Student: The target is a DUF3303 domain-containing protein from Chloroflexota, possibly just one domain of it: MLFHVTTQHSWETCRGRMREGLDPHSQPPSEMYRWVEGNNDVKVLCAWEHPSAQRYYAIVEADEYESVVELFNPRMRLMWVGDIDILPVDDIVSRRKDSGDWGQ

The starting minibinder is: MVNERVRLLIENPDKERVVVTDLDPEELRAFFRFLSRIARKSLSRGGKASIRKVTVMRDGTIIVELAPGEDIREFLER

Folding the sequences together gives this model.
């Protein structure tokens, strides 16, 4: 199943700000954006970050909603990330190409 | 399977928009597995997705928006 995922981080819970020493639970810079690599349960097809709004966009492939949520919020602890919107989507580019209508 | 607490929350009159809150991590996993079953069932029916959107808020609130005319209670009987 394909999903479009949008996340909105708040400045108060942003892990980048926490890494600057404001919170002892901060993560090192090498863990920044690790989620874009996906895992055994979620394939991240593409990902974008708004340059200043702490908002992320991704297309992911997974079989379970749990796996998608776990990618952004491990152990289902929502304090560390903002809101997550998960929309089922279809690949209409592939549909257009597979139908033979592309470029007609 | 969803637990009894989640079943009671879902049985509210607003069937196209389901709001669930205060789930612990194990209840959250069970609820998301339930949503995944709905999504797979919708695909096997060869139609539009029954679930339009799942919002997971940082305060632990989950909002499930269904396609018009869908009733999430139809999926609880399994």
């Amino acid at each position: 199943m394909l999903f479009h995922v949008t996340t909105q981080h708040s400045w108060e819970t942003c892990r980048g700000r926490m890494r600057e020493g404001l919170d002892p639970h901060s993560q090192p810079p090498s863990e920044m954006y690790r989620w874009v690599e996906g895992n055994n349960d979620v394939k991240v097809l593409c990902a974008w970050e708004h340059p200043s709004a702490q908002r992320y966009y991704a297309i992911v492939e997974a079989d379970e909603y749990e796996s998608v949520v776990e990618l952004f919020n491990p152990r289902m602890r929502l304090m560390w990330v903002g809101d997550i919107d998960i929309l089922p989507v279809d690949d209409i580019v592939s549909r257009r190409k597979d139908s033979g209508d592309w470029g007609q | 399977m969803v637990n009894e607490r989640v079943r009671l929350l879902i049985e509210n009159p607003d069937k196209e928009r389901v709001v669930v809150t205060d789930l612990d991590p194990e209840e959250l996993r069970a609820f998301f597995r339930f949503l995944s079953r709905i999504a797979r069932k919708s695909l096997s029916r060869g139609g539009k997705a029954s679930i339009r959107k799942v919002t997971v808020m940082r305060d632990g609130t989950i909002i499930v928006e269904l396609a018009p005319g869908e009733d999430i209670r139809e999926f609880l009987e399994r």

Where do they meet?

Tutor: The binder's second helix lies against the target's E64, Y65, E66 and V69, while its second strand pairs with the target strand spanning D83 to P88. All structures and changes in binding here are predictions, not measurements.

Student: The first round is R29Y/R40M/M57N. The binder's helical R29 and R40 form salt bridges with the target's E66 and E64, and its strand residue M57 touches the target's D83.

Tutor: The calculation strongly disfavors it and finds no reliable pose. Removing positive charges beside an acidic surface is a plausible cause.

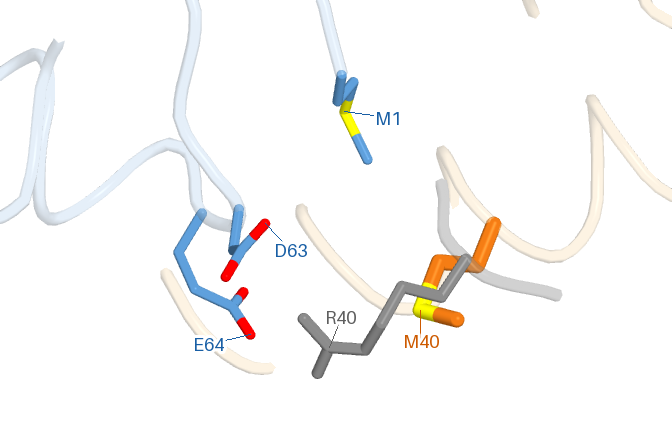
R40->M near the target's M1, D63 and E64, with the old side chain gray, the new one orange and target residues blue. Here and below, any dashes link polar atoms that lie close in one sampled model; only those that persist from model to model count as bonds in the text.

Student: What about R40K/I51R/R58E? In the binder's loops, I51 touches the target's Y65, and R58 contacts its S10, G82 and D83.

Tutor: That is inferior by the score, and the pose shifts. K40 loses the bridge to the target's E64, R51 trades Y65 for P88 and D90, and E58 loses the hydrogen bond to S10. Any of these might contribute.

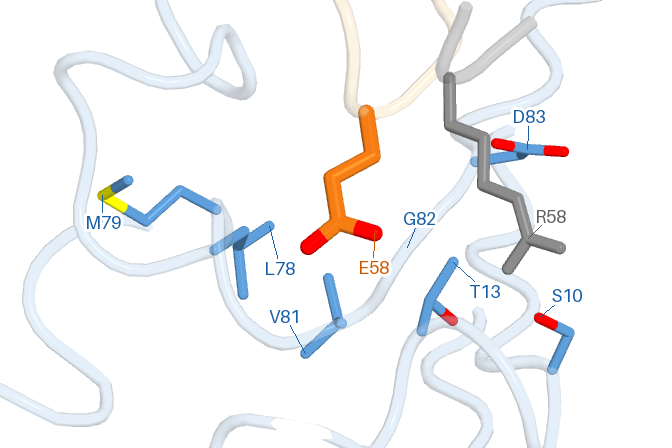
R58->E near the target's S10, T13, G82 and D83.

Student: Next is R33H/S36I/A39G, all helical. R33 grazes the target's E64 and E66, S36 hydrogen-bonds to E64 and the Y65 backbone, and A39 touches M1.

Tutor: It is predicted to be highly deleterious, with no dependable placement. Isoleucine cannot make serine's side-chain hydrogen bonds, and glycine may loosen the helix.

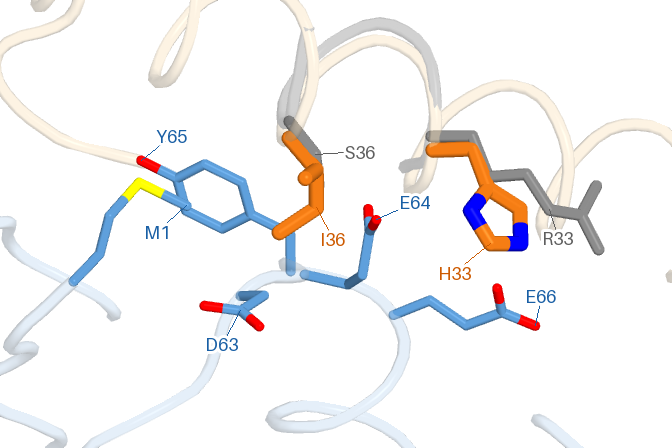
S36->I and R33->H, overlaid on the earlier pose, near the target's E64, Y65 and E66.

Student: And F32H/V54L? F32, on the helix, rests against the target's Y65, E66 and V69. V54 touches Y65 and pairs its backbone with I86.

Tutor: This is far inferior by the score, and the pose is uncertain. Histidine may be too polar for that patch, and leucine may fit the strand less well.

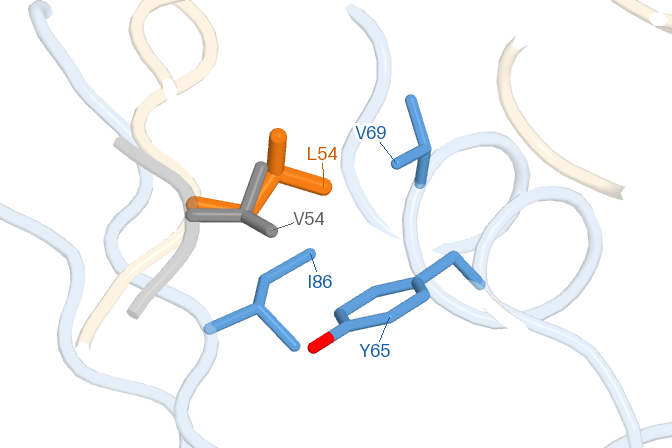
V54->L near the target's Y65, V69 and I86.

Student: R29N/F32I/S36Y alters the helix residues facing the target's E66, V69 and E64.

Tutor: It is predicted to destabilize the complex greatly, leaving no trustworthy pose. A charge and an aromatic ring go, and tyrosine may crowd the serine's site.

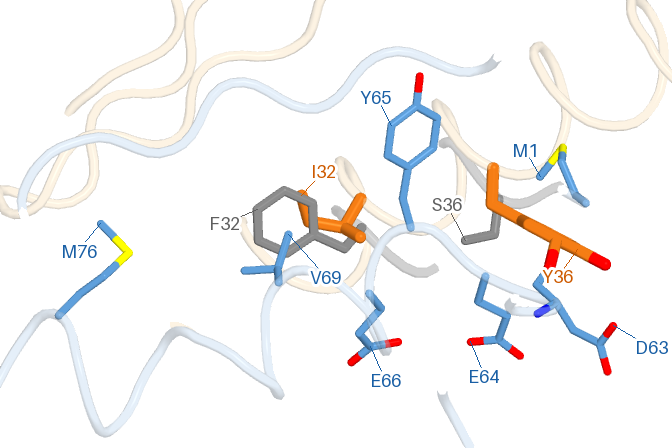
S36->Y and F32->I near the target's E64, Y65, E66 and V69.

Student: How about L35M/K53I/R58H? Helical L35 touches the target's Y65, strand residue K53 lies against D85 and L87, and R58 reaches S10.

Tutor: The calculation disfavors it heavily. M35 keeps the target's Y65, but I53 loses D85, and H58 gives up S10 while gaining T13 and another bond to D83. These modest differences don't readily explain so large a drop.

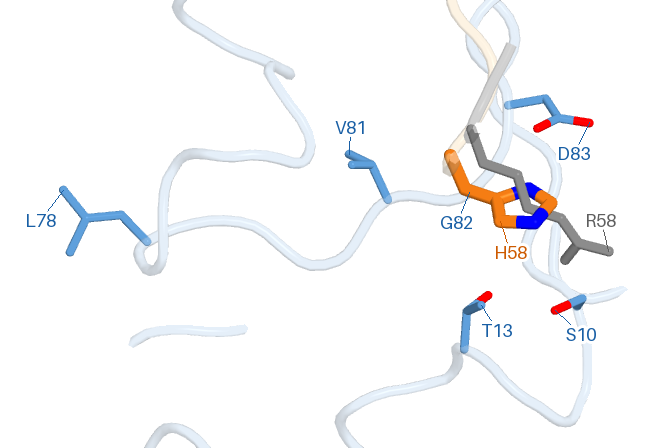
R58->H near the target's S10, T13, G82 and D83.

Student: Then comes A39H/R45K/V56I. A39 touches the target's M1, helical R45 has no steady partner, and V56 pairs its backbone with I84.

Tutor: This is predicted to stabilize the complex and becomes the best design so far. H39 nestles among the target's M1, F3, Y65 and P88, hydrogen-bonding to Y65. I56 keeps the pairing and adds packing against V69, W80 and I84, while K45 stays unengaged. The larger side chains probably fill spare room, though their shares cannot be separated.

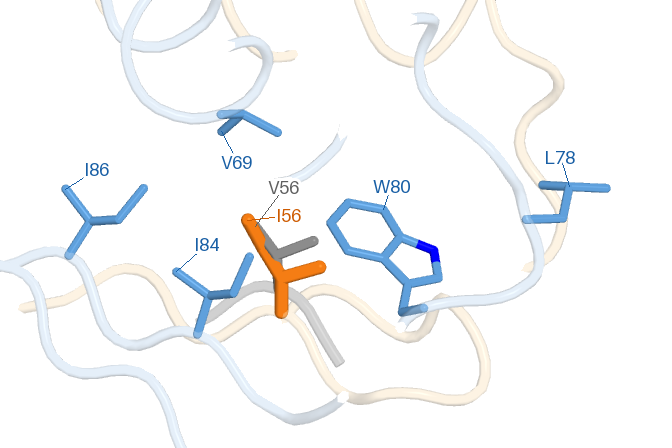
V56->I near the target's V69, W80, I84 and I86.

Student: On that design, what does I38V/M57K do? Helical I38 has no regular contact, and M57 now only brushes the target's W80 and D83.

Tutor: It is superior by the score, so both changes carry forward. K57 forms a salt bridge with the target's D83, while V38 remains out of contact. The charge pair is the likelier reason, though it isn't tested alone.

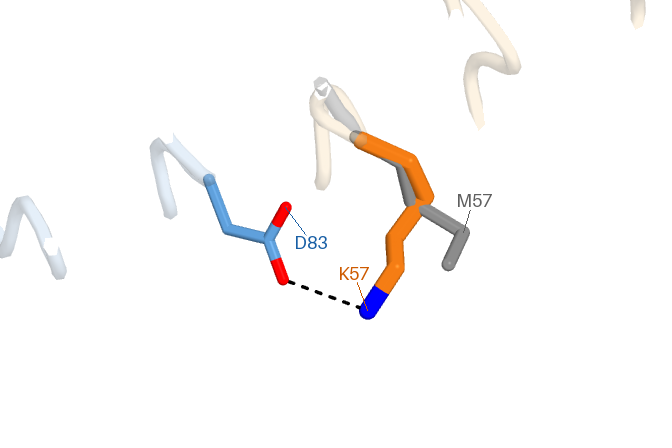
M57->K beside the target's D83.

Student: And A49K/R52Q? Loop residue A49 and strand residue R52 both skim the target's P88.

Tutor: The pair is predicted to be neutral and isn't kept. K49 reaches the target's P88 and V89 and bridges to D90, while Q52 stays marginal. An exposed salt bridge may barely repay the cost of shedding water.

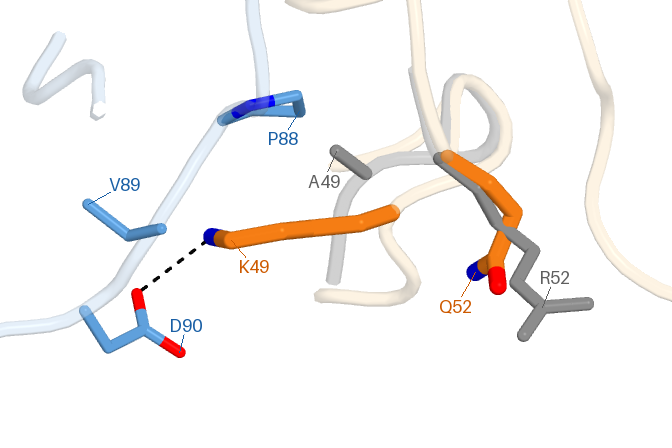
A49->K and R52->Q near the target's P88, V89 and D90.

Student: Now F32I/R52K/V54A. F32 covers the target's Y65, E66, V69 and M76, R52 is peripheral, and V54 touches Y65.

Tutor: It is far inferior to the best design so far by the score. I32 keeps the same neighbors and K52 stays peripheral, but A54 loses the target's Y65. The binder's H39 also loses its hydrogen bond to Y65, and I56 leaves W80. Smaller side chains probably loosen this core.

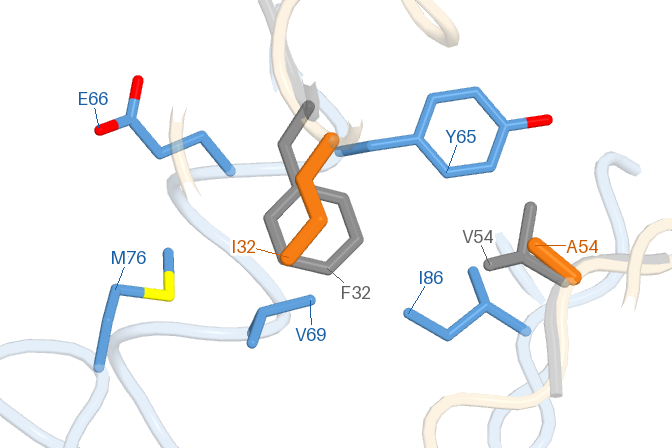
F32->I and V54->A near the target's Y65, V69, M76 and I86.

Student: What of R40E/I56K? R40 bonds to the target's E64 and D63 backbone, and I56 touches V69 and W80.

Tutor: A large destabilization is predicted. E40 has no lasting contact, and K56 loses the target's W80. Glutamate is probably repelled by the acidic loop, while lysine brings charge into a greasy spot.

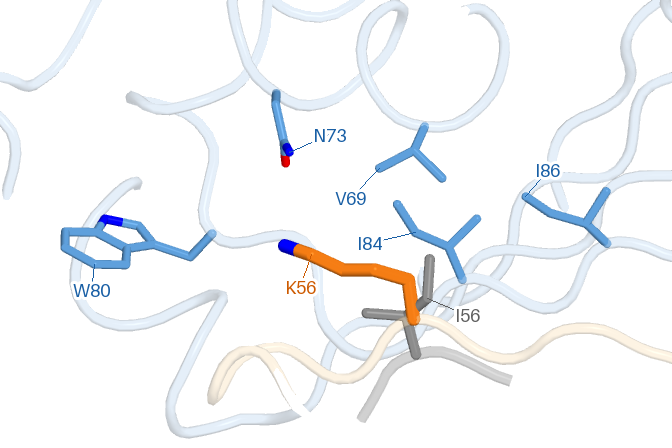
I56->K near the target's V69, W80 and I84.

Student: Next, E4T/L43K/R58G. Helical E4 and L43 lack steady contacts. R58 touches the target's G82 and bonds through its backbone to W80 and D83.

Tutor: The score is about level, so these aren't adopted. T4 stays unengaged, K43 bridges to the target's D90, and G58 makes a backbone bond with G82, while the binder's R29 and F32 shed some contacts. Gains may offset losses, or the arginine at 58 may matter little.

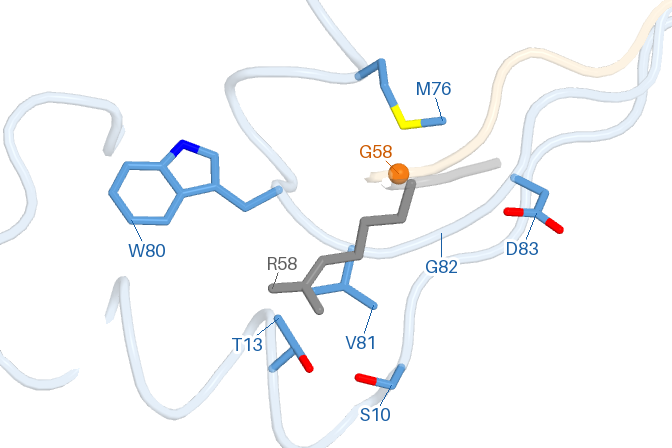
R58->G near the target's W80, G82 and D83.

Student: F32S/K57H replaces the ring beside the target's Y65 and the lysine paired with D83.

Tutor: The calculation strongly disfavors this and cannot place the binder with confidence. Serine would leave a hydrophobic gap, and histidine, mostly uncharged, is a poor stand-in for lysine.

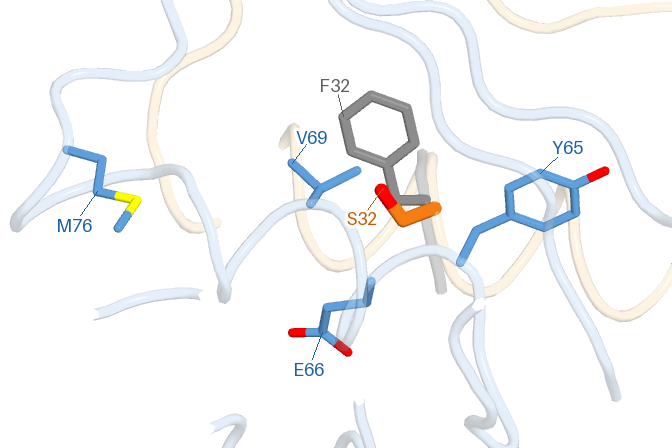
F32->S near the target's Y65, E66, V69 and M76.

Student: And L35V/K53I/I56Q? The old residues touch, respectively, the target's Y65, its D85 and L87, and its V69 and W80.

Tutor: It is predicted to be very deleterious, with no convincing pose. Glutamine may be too polar at 56. K53->I also appears in another heavily disfavored round, though never alone.

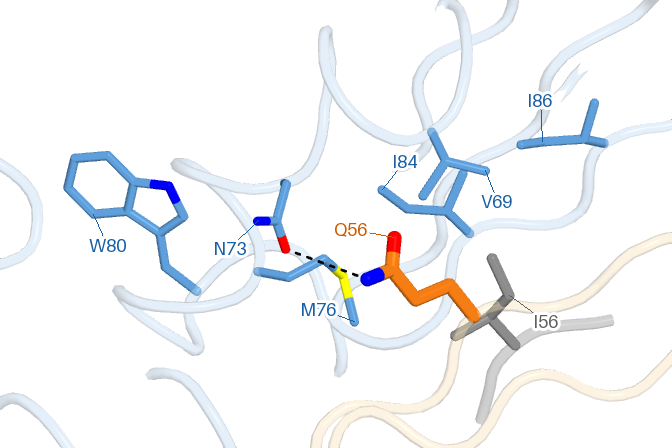
I56->Q near the target's V69, W80 and I84.

Student: How does R33M/S36R fare? R33 now bridges to the target's E66, and S36 bonds to E64 and the Y65 backbone.

Tutor: By the score, it is much inferior. M33 loses contact, and R36 bridges to the target's E64 but forfeits the Y65 backbone bond. The binder's R29 also loses E70 and M76. Like isoleucine and tyrosine, arginine may be too bulky at 36.

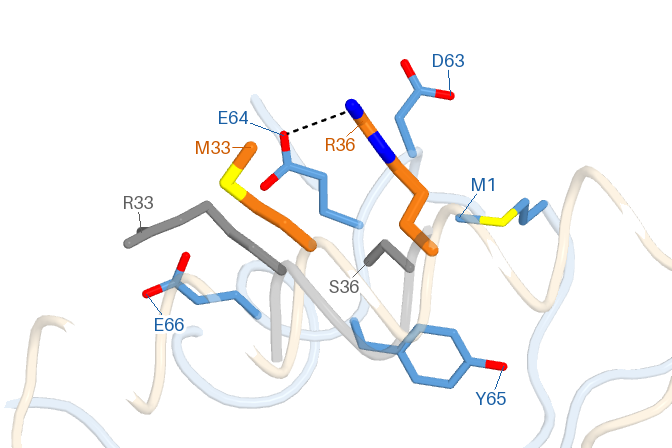
S36->R and R33->M near the target's E64, Y65 and E66.

Student: What about R29Y/F32R/L35V? R29 bridges to the target's E66 and E70, while F32 and L35 lean on Y65.

Tutor: It is predicted to destabilize the complex severely, and no reliable pose emerges. Charge leaves an acidic neighborhood and enters a hydrophobic one, which probably suits neither.

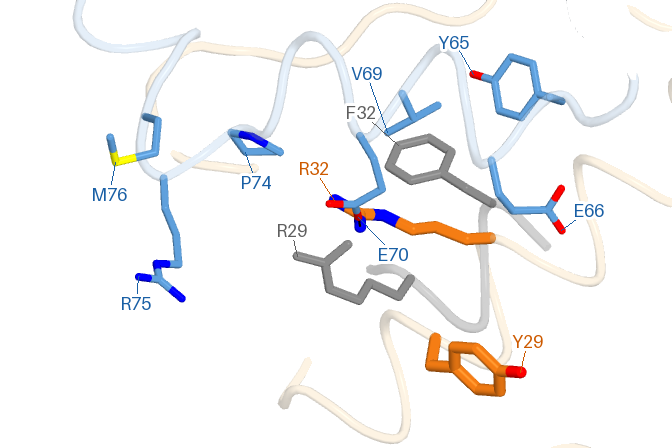
F32->R and R29->Y near the target's Y65, E66, V69 and E70.

Student: Which design is best overall?

Tutor: The one carrying I38V/A39H/R45K/V56I/M57K, far superior to the start by the score, with a confidently predicted interface: MVNERVRLLIENPDKERVVVTDLDPEELRAFFRFLSRVHRKSLSKGGKASIRKVTIKRDGTIIVELAPGEDIREFLER

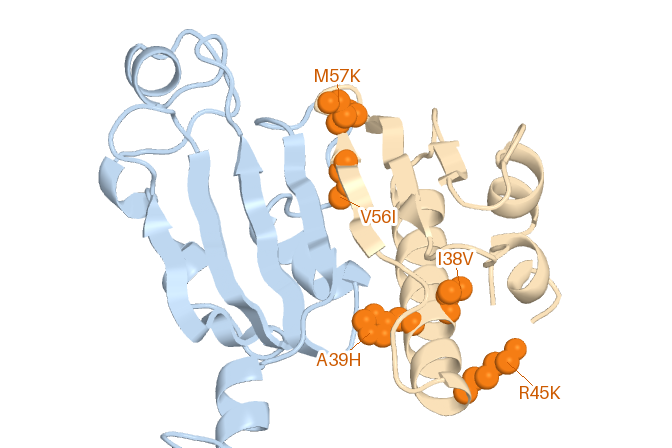
The final complex, with the target pale blue, the binder pale orange and side chains that differ from the start as orange spheres.

Student: So what does this target want from a binder?

Tutor: The predictions favor a hydrophobic center, with the binder's F32, L35, V54 and I56 covering the target's Y65, V69 and W80, and H39 both packing and hydrogen-bonding against Y65. Positions 54 and 56 also pair their backbones with the target's strand. Position 36 seems to need a small hydrogen-bonding side chain.

Around that center, they favor positive charges: the binder's R29 and R33 by the target's E66, R40 by E64, K53 by D85, and K57 by D83. Extra bridges to the target's D90 show no net gain.

They disfavor smaller or polar residues at binder position 32, polar ones at 56, bulk at 36 and acid at 40. Since every round combines changes, each single-position preference remains an inference.